Q: The target is an iron-sulfur cluster biosynthesis protein from Actinospicaceae, and the binder is a nanobody.

Target sequence: MLALTDTAVGVIHDLTTQPGLPDGTGLRIAPQAGDNGVGPAFALSLSQAPQAADEVIETADTRVYLEPGVAQQLDDKVLDAHIDEQGEIAFLISQQQPPHTPWQGE

Starting nanobody: QVQLVESGGGLVQPGGSLRLSCAASGFTLSDYLMIWVRQAPGKGPEWIAYIFTSESTFRDDSTKGRFTISRDNAKNTLYLQMTSLKPEDTALYYCARPDPGTFFFDYRGPGTQVTVSS

Here is the predicted structure of the unmutated complex.
Amino acid sequence: MLALTDTAVGVIHDLTTQPGLPDGTGLRIAPQAGDNGVGPAFALSLSQAPQAADEVIETADTRVYLEPGVAQQLDDKVLDAHIDEQGEIAFLISQQQPPHTPWQGE
Amino acid sequence: QVQLVESGGGLVQPGGSLRLSCAASGFTLSDYLMIWVRQAPGKGPEWIAYIFTSESTFRDDSTKGRFTISRDNAKNTLYLQMTSLKPEDTALYYCARPDPGTFFFDYRGPGTQVTVSS
Repeated sequence: MLALTDTAVGVIHDLTTQPGLPDGTGLRIAPQAGDNGVGPAFALSLSQAPQAADEVIETADTRVYLEPGVAQQLDDKVLDAHIDEQGEIAFLISQQQPPHTPWQGE
Repeated sequence: QVQLVESGGGLVQPGGSLRLSCAASGFTLSDYLMIWVRQAPGKGPEWIAYIFTSESTFRDDSTKGRFTISRDNAKNTLYLQMTSLKPEDTALYYCARPDPGTFFFDYRGPGTQVTVSS
């Protein structure tokens, strides 16, 4: 199951609970055409409700909706969030246990 | 009309302190994720800290705990308390709020200049 960092939970909560948004608003993760099989190939959007067959992750009034094929791909991943240099909210998806990189002894 | 106005910048010596203010109007500050960002001359913007509606805060470790974000809901004002200021902290500082339904911090103020120099 996709894991969320504390930062991601807080960001998603505050973006989805702002005044004027419907109850049930959450972050939806769906497929996007990628350039290769390495980088993220996902589209993220704010969705007012889950679509049929979406997997729902709910924690502390925070909702993430996963398109069914995406749910399988993200089972061992972590969703994190940060604010990029353009002032936009950006999400990062990584391994829950990152692979070891060979050490050269710096 | 949504408006953010920063103040409290100025010239300060290294090691000094400043408190920046961000006065909000047209919305209730405590309903939104709020952020402080700085932009140094010739560099891109760099986020500093943000405060959640729960009042939990997160900050970039590059400031090493010298900067603290807070808010006063009665005054509808966001603050950035800066201590142990260094020349590399010289920048334009501004606050921002997201636009509902987006990932963008579209509402920002014009900023307040902080200059750290002896």

Where do they meet?

A: The site spans a target helix carrying Asp14 and Leu15, the loop after it, and strands bearing hydrophobic residues such as Leu44, Ile83 and Ile89. Numbering is sequential along each chain and follows no antibody scheme. All structures and statements about binding here are predictions from a modelled interface, with nothing measured.

Q: What does p.Phe52Met do in the binder's CDR2?

A: The mutant ranks lower than the start. Phe52 lies against Gly10, Val11 and Asp14 of the target helix. The methionine version has no reliable modelled pose, so its contacts are unknown.

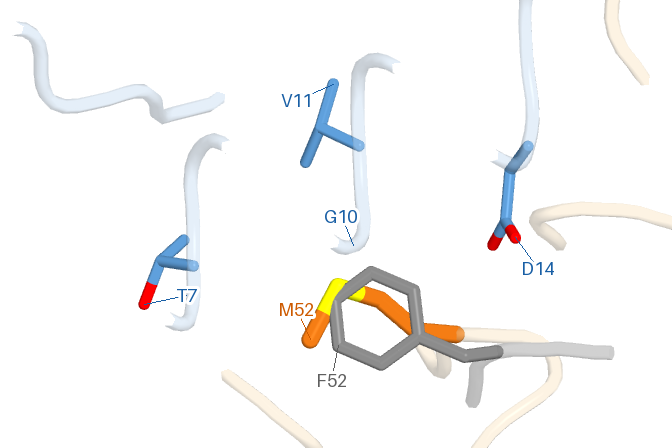
Close-up of p.Phe52Met, with the old side chain gray, the new one orange, and target Thr7, Gly10, Val11 and Asp14 blue. Only one of the repeated predictions is pictured each time, with dashes for its possible hydrogen bonds; the text counts only contacts that most of the models share.

Q: And p.Phe103Asp, in CDR3?

A: Predicted affinity is lower. Phe103 nestles among target Leu15, Leu27, Leu44, Ser45, Leu46 and Phe91, and its backbone hydrogen-bonds to that of target Ile89. The mutant cannot be placed with confidence, but burying a charge in such a greasy pocket is probably costly.

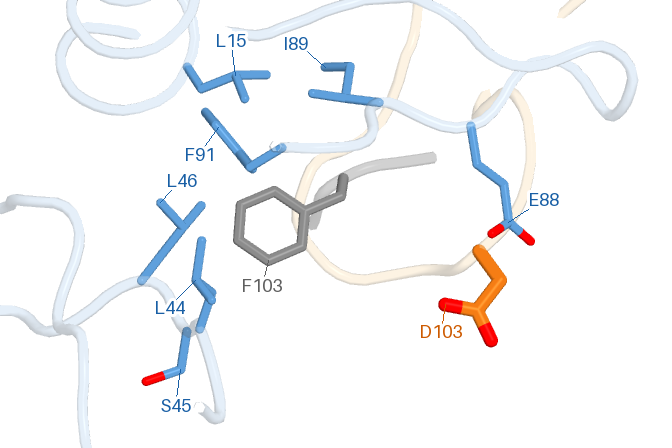
The p.Phe103Asp swap overlaid on the starting pose, with target Leu15, Leu44, Leu46, Ile89 and Phe91.

Q: What about the neutral counterpart, p.Phe103Asn?

A: It also ranks lower, with no dependable pose. Charge therefore seems not to be the whole problem: asparagine is still small and polar where the start offers a large hydrophobic ring.

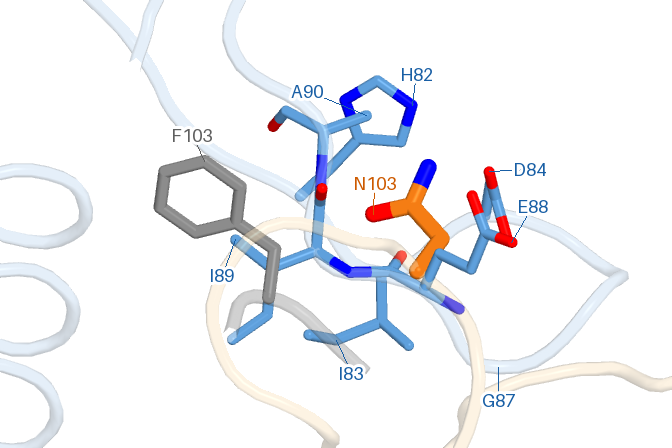
The p.Phe103Asn swap overlaid on the starting pose, with target Ile83, Asp84, Glu88 and Ile89.

Q: How does p.Phe52Arg fare?

A: The modelled interaction gets weaker. Arginine could in principle pair with target Asp14, but no trustworthy pose supports that. Its charged tip may be a poor substitute for the ring beside target Gly10 and Val11.

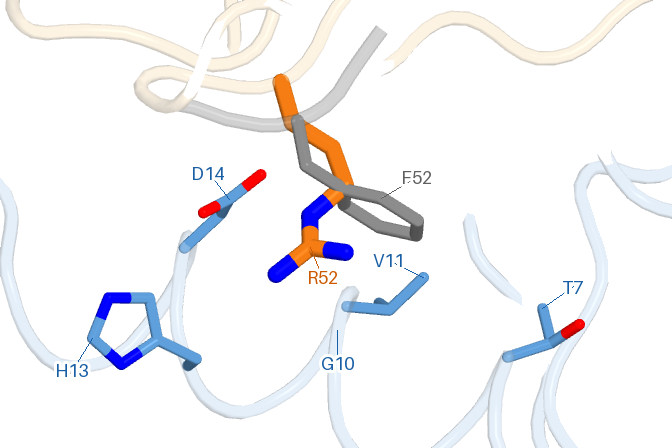
The p.Phe52Arg swap beside target Gly10, Val11, His13 and Asp14.

Q: And a different ring there, p.Phe52His?

A: That ranks below the start too, and its placement is uncertain. Histidine is more polar than phenylalanine, which may suit this face of the helix less well.

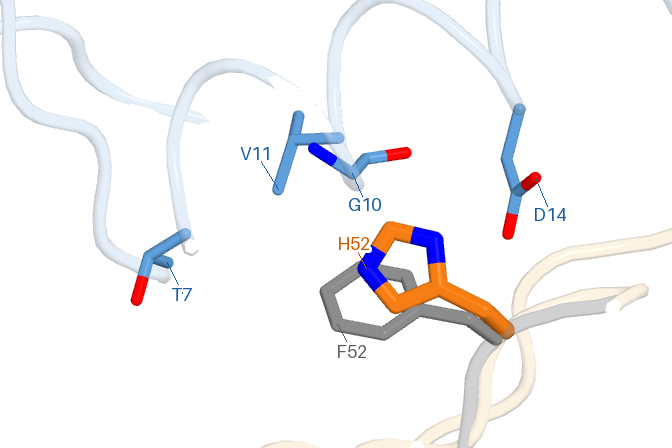
The p.Phe52His swap overlaid on the starting pose, with target Thr7, Gly10, Val11 and Asp14.

Q: What happens with p.Tyr32Ala in CDR1?

A: The modelled interface deteriorates. Tyr32 rests on Gln18 and Pro19 in the target loop. No convincing pose emerges for the mutant, though a lone methyl group presumably cannot cover what the ring does.

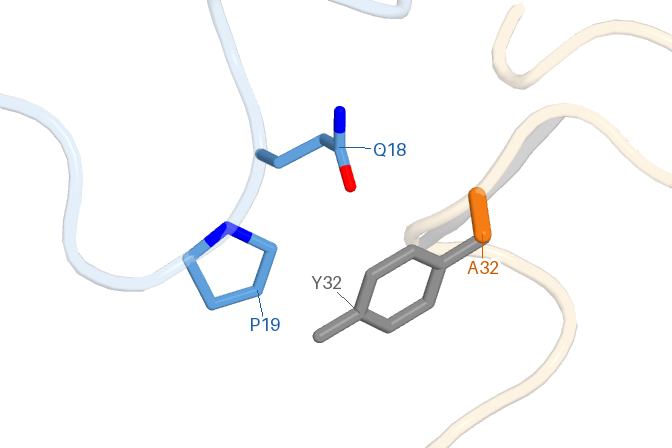
The p.Tyr32Ala swap overlaid on the starting pose, with target Gln18 and Pro19.

Q: And p.Asp99Leu in CDR3?

A: Predicted affinity is lower. Asp99 only grazes target Gln18, and the mutant has no reliable pose, so the contacts do not explain the loss.

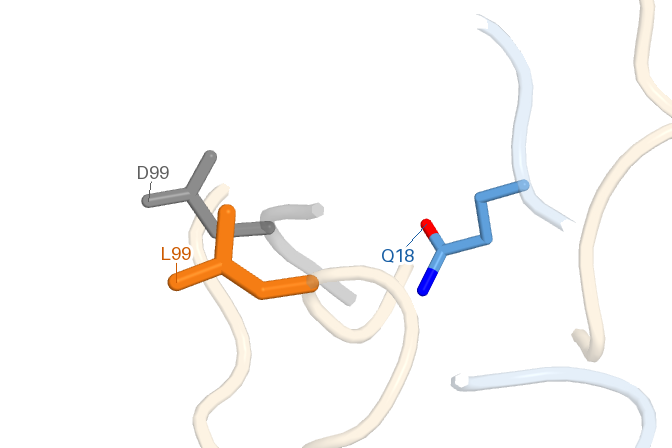
The p.Asp99Leu swap overlaid on the starting pose, with target Gln18.

Q: What about its neighbour, with p.Pro98Val?

A: This mutant ranks lower. Pro98 sits against target Leu15, while valine's position is unresolved. Both are nonpolar, so the loss may reflect proline's particular shape or its restraint on the CDR3 backbone.

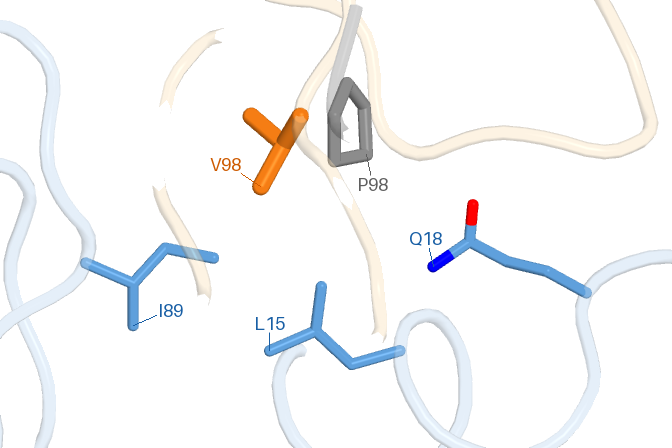
The p.Pro98Val swap overlaid on the starting pose, with target Leu15, Gln18 and Ile89.

Q: And the smaller p.Pro98Ala?

A: Again the modelled interaction gets weaker, without a credible pose. That argues against valine's branching as the sole cause and fits a role for the proline ring. The start remains the current lead.

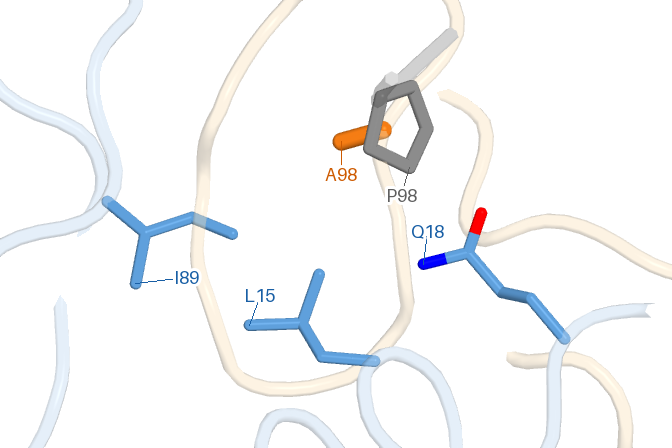
The p.Pro98Ala swap overlaid on the starting pose, with target Leu15, Gln18 and Ile89.

Q: What does p.Phe104Arg do, further along CDR3?

A: It ranks far higher and becomes the current lead. Both side chains lie against target Glu88, but arginine brings a positive charge to that acidic residue, plausibly a better match than an oily ring. This is an inference, as no salt bridge is seen. The gain comes despite binder Pro100 losing contact with target Gln18.

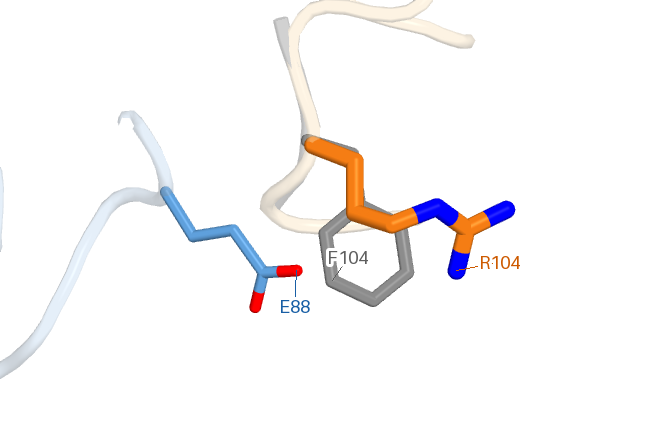
The p.Phe104Arg swap beside target Glu88.

Q: With Arg104 kept, how does p.Phe103Gln compare?

A: Predicted affinity is far lower. In the current lead, Phe103 fills the leucine-rich pocket and also presses on target Ile89. The mutant cannot be placed reliably. Glutamine is longer than asparagine, but its amide is probably still too polar here.

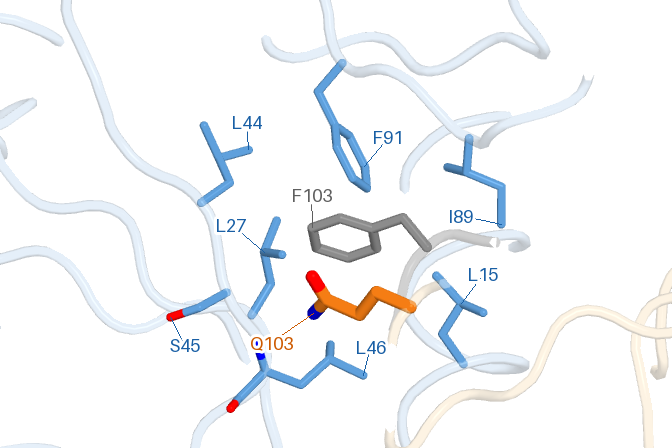
The p.Phe103Gln swap overlaid on the preceding lead's pose, with target Leu15, Leu27, Leu44, Leu46, Ile89 and Phe91.

Q: What does p.Phe52Met do on this background?

A: Now the modelled interface improves, and Met52 joins Arg104 in the current lead. Methionine keeps the contacts with target Gly10 and Val11, gives up Asp14 and reaches Thr7. Binder Leu33 also gains target Val11, and binder Phe58 gains target Thr7.

A flexible side chain may let its neighbours settle against the helix. The same swap ranks lower without Arg104, so its value depends on context, though the contacts do not show how the two positions are linked.

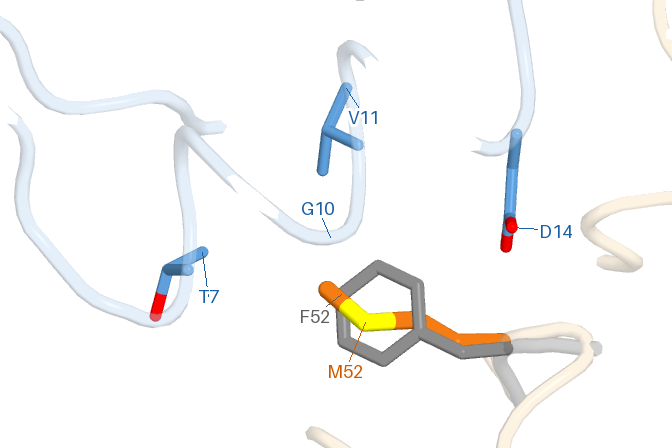
The p.Phe52Met swap beside target Thr7, Gly10, Val11 and Asp14.

Q: How about a nonpolar swap, p.Phe103Leu?

A: The modelled interaction gets much weaker. Leucine still touches target Leu27, Leu44, Leu46 and Phe91, but loses Leu15, Ser45 and Ile89, including the backbone hydrogen bond. Binder Met52 also loses target Val11. Hydrophobicity alone appears insufficient, and the larger, flat ring may be needed to span the pocket and hold the backbone in register.

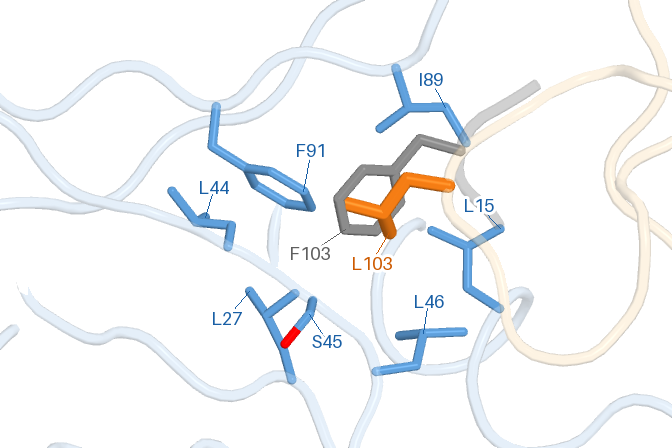
The p.Phe103Leu swap among target Leu15, Leu27, Leu44, Ser45, Leu46, Ile89 and Phe91.

Q: And p.Pro98His?

A: It ranks far below the current lead. There is no dependable pose to show what replaces proline's contact with target Leu15. Like valine and alanine, histidine cannot restrain the backbone as proline does, which may be their shared drawback.

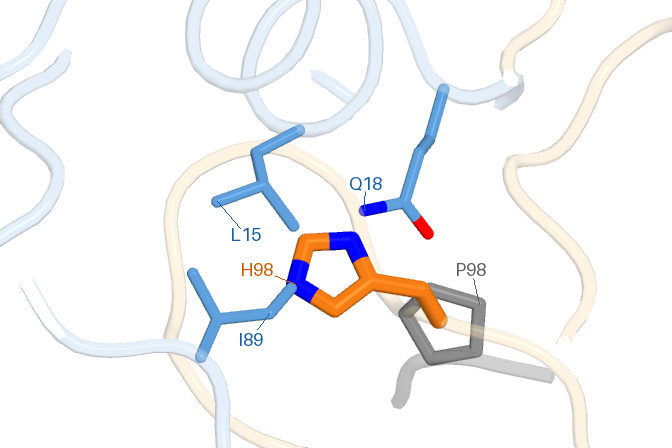
The p.Pro98His swap overlaid on the preceding lead's pose, with target Leu15, Gln18 and Ile89.

Q: What comes of p.Phe58Lys in CDR2?

A: Predicted affinity is higher, so Lys58 is carried forward. Phenylalanine simply leans on target Thr7, whereas lysine keeps that contact and adds a hydrogen bond. A polar partner for threonine seems to outweigh the losses elsewhere: binder Trp47 gives up a hydrogen bond to the backbone of target Ile83, and binder Met52 no longer touches target Thr7 or Val11.

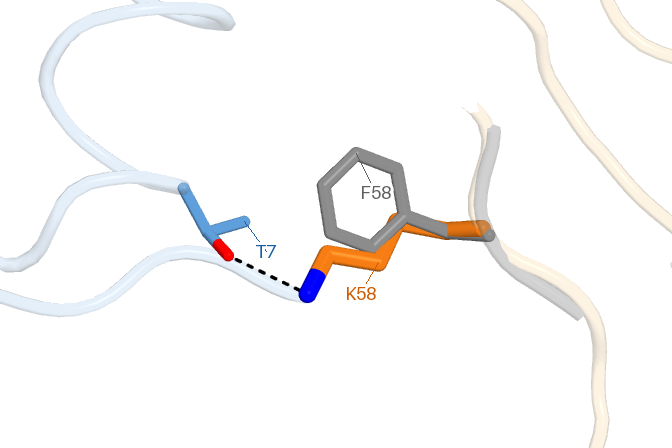
The p.Phe58Lys swap beside target Thr7.

Q: And p.Gly101Tyr in CDR3?

A: The modelled interaction gets stronger, making this mutant the current lead. Glycine scarcely reaches target Leu21 and Leu46, while tyrosine lies against both, probably covering hydrophobic surface that was left open. Binder Pro98 gains a backbone hydrogen bond to target Gln18, and binder Pro100 now meets target Gln18 and Leu21. Binder Leu33, however, loses target Val11.

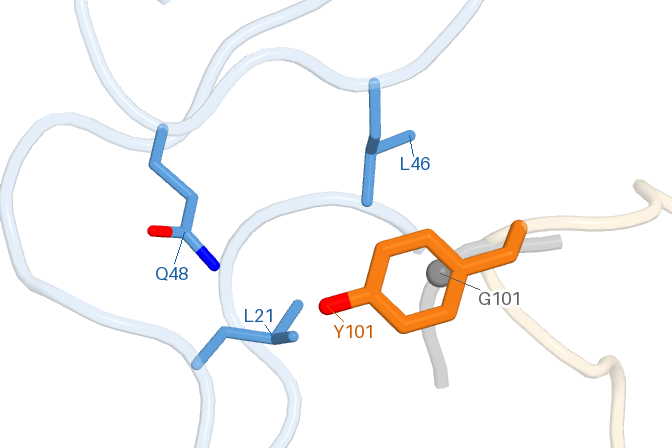
The p.Gly101Tyr swap beside target Leu21, Leu46 and Gln48.

Q: Which design ranks highest overall?

A: The one carrying p.Phe52Met + p.Phe58Lys + p.Gly101Tyr + p.Phe104Arg. It ranks far higher than the start, and its interface is predicted with confidence.

Its sequence: QVQLVESGGGLVQPGGSLRLSCAASGFTLSDYLMIWVRQAPGKGPEWIAYIMTSESTKRDDSTKGRFTISRDNAKNTLYLQMTSLKPEDTALYYCARPDPYTFRFDYRGPGTQVTVSS

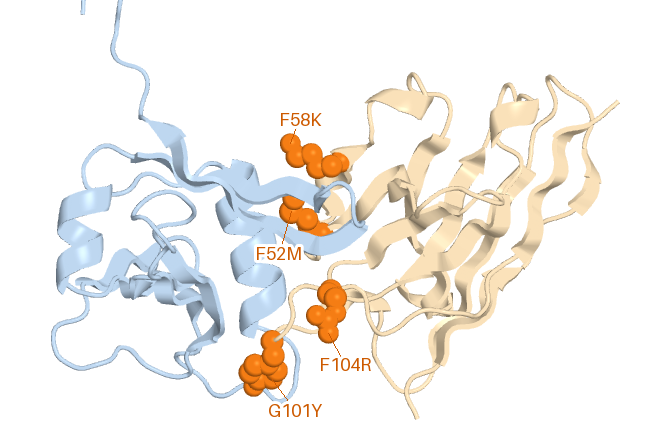
The whole final complex, with the target pale blue, the binder pale orange and the side chains that differ from the start as orange spheres.

Q: What does this target want from a binder?

A: The predictions favor a hydrophobic anchor in CDR3, with Phe103 filling the target's leucine-rich pocket and pairing its backbone with target Ile89. Around it, they favor proline at 98, tyrosine at 101 over target Leu21 and Leu46, and positively charged arginine at 104 beside target Glu88. Along the helix, they prefer a hydrogen-bonding lysine at 58 for target Thr7 and, with Arg104 present, a flexible, nonpolar methionine at 52.

Binder Tyr32 covers target Gln18 and Pro19. Binder Thr53 hydrogen-bonds to target Asp14, and binder Ile35, Trp47, Tyr50 and Phe105 surround target Ile83, although no swap tests those five positions.

The predictions argue against polar or smaller side chains at binder position 103, arginine or histidine at 52, alanine at 32, leucine at 99, and replacing Pro98.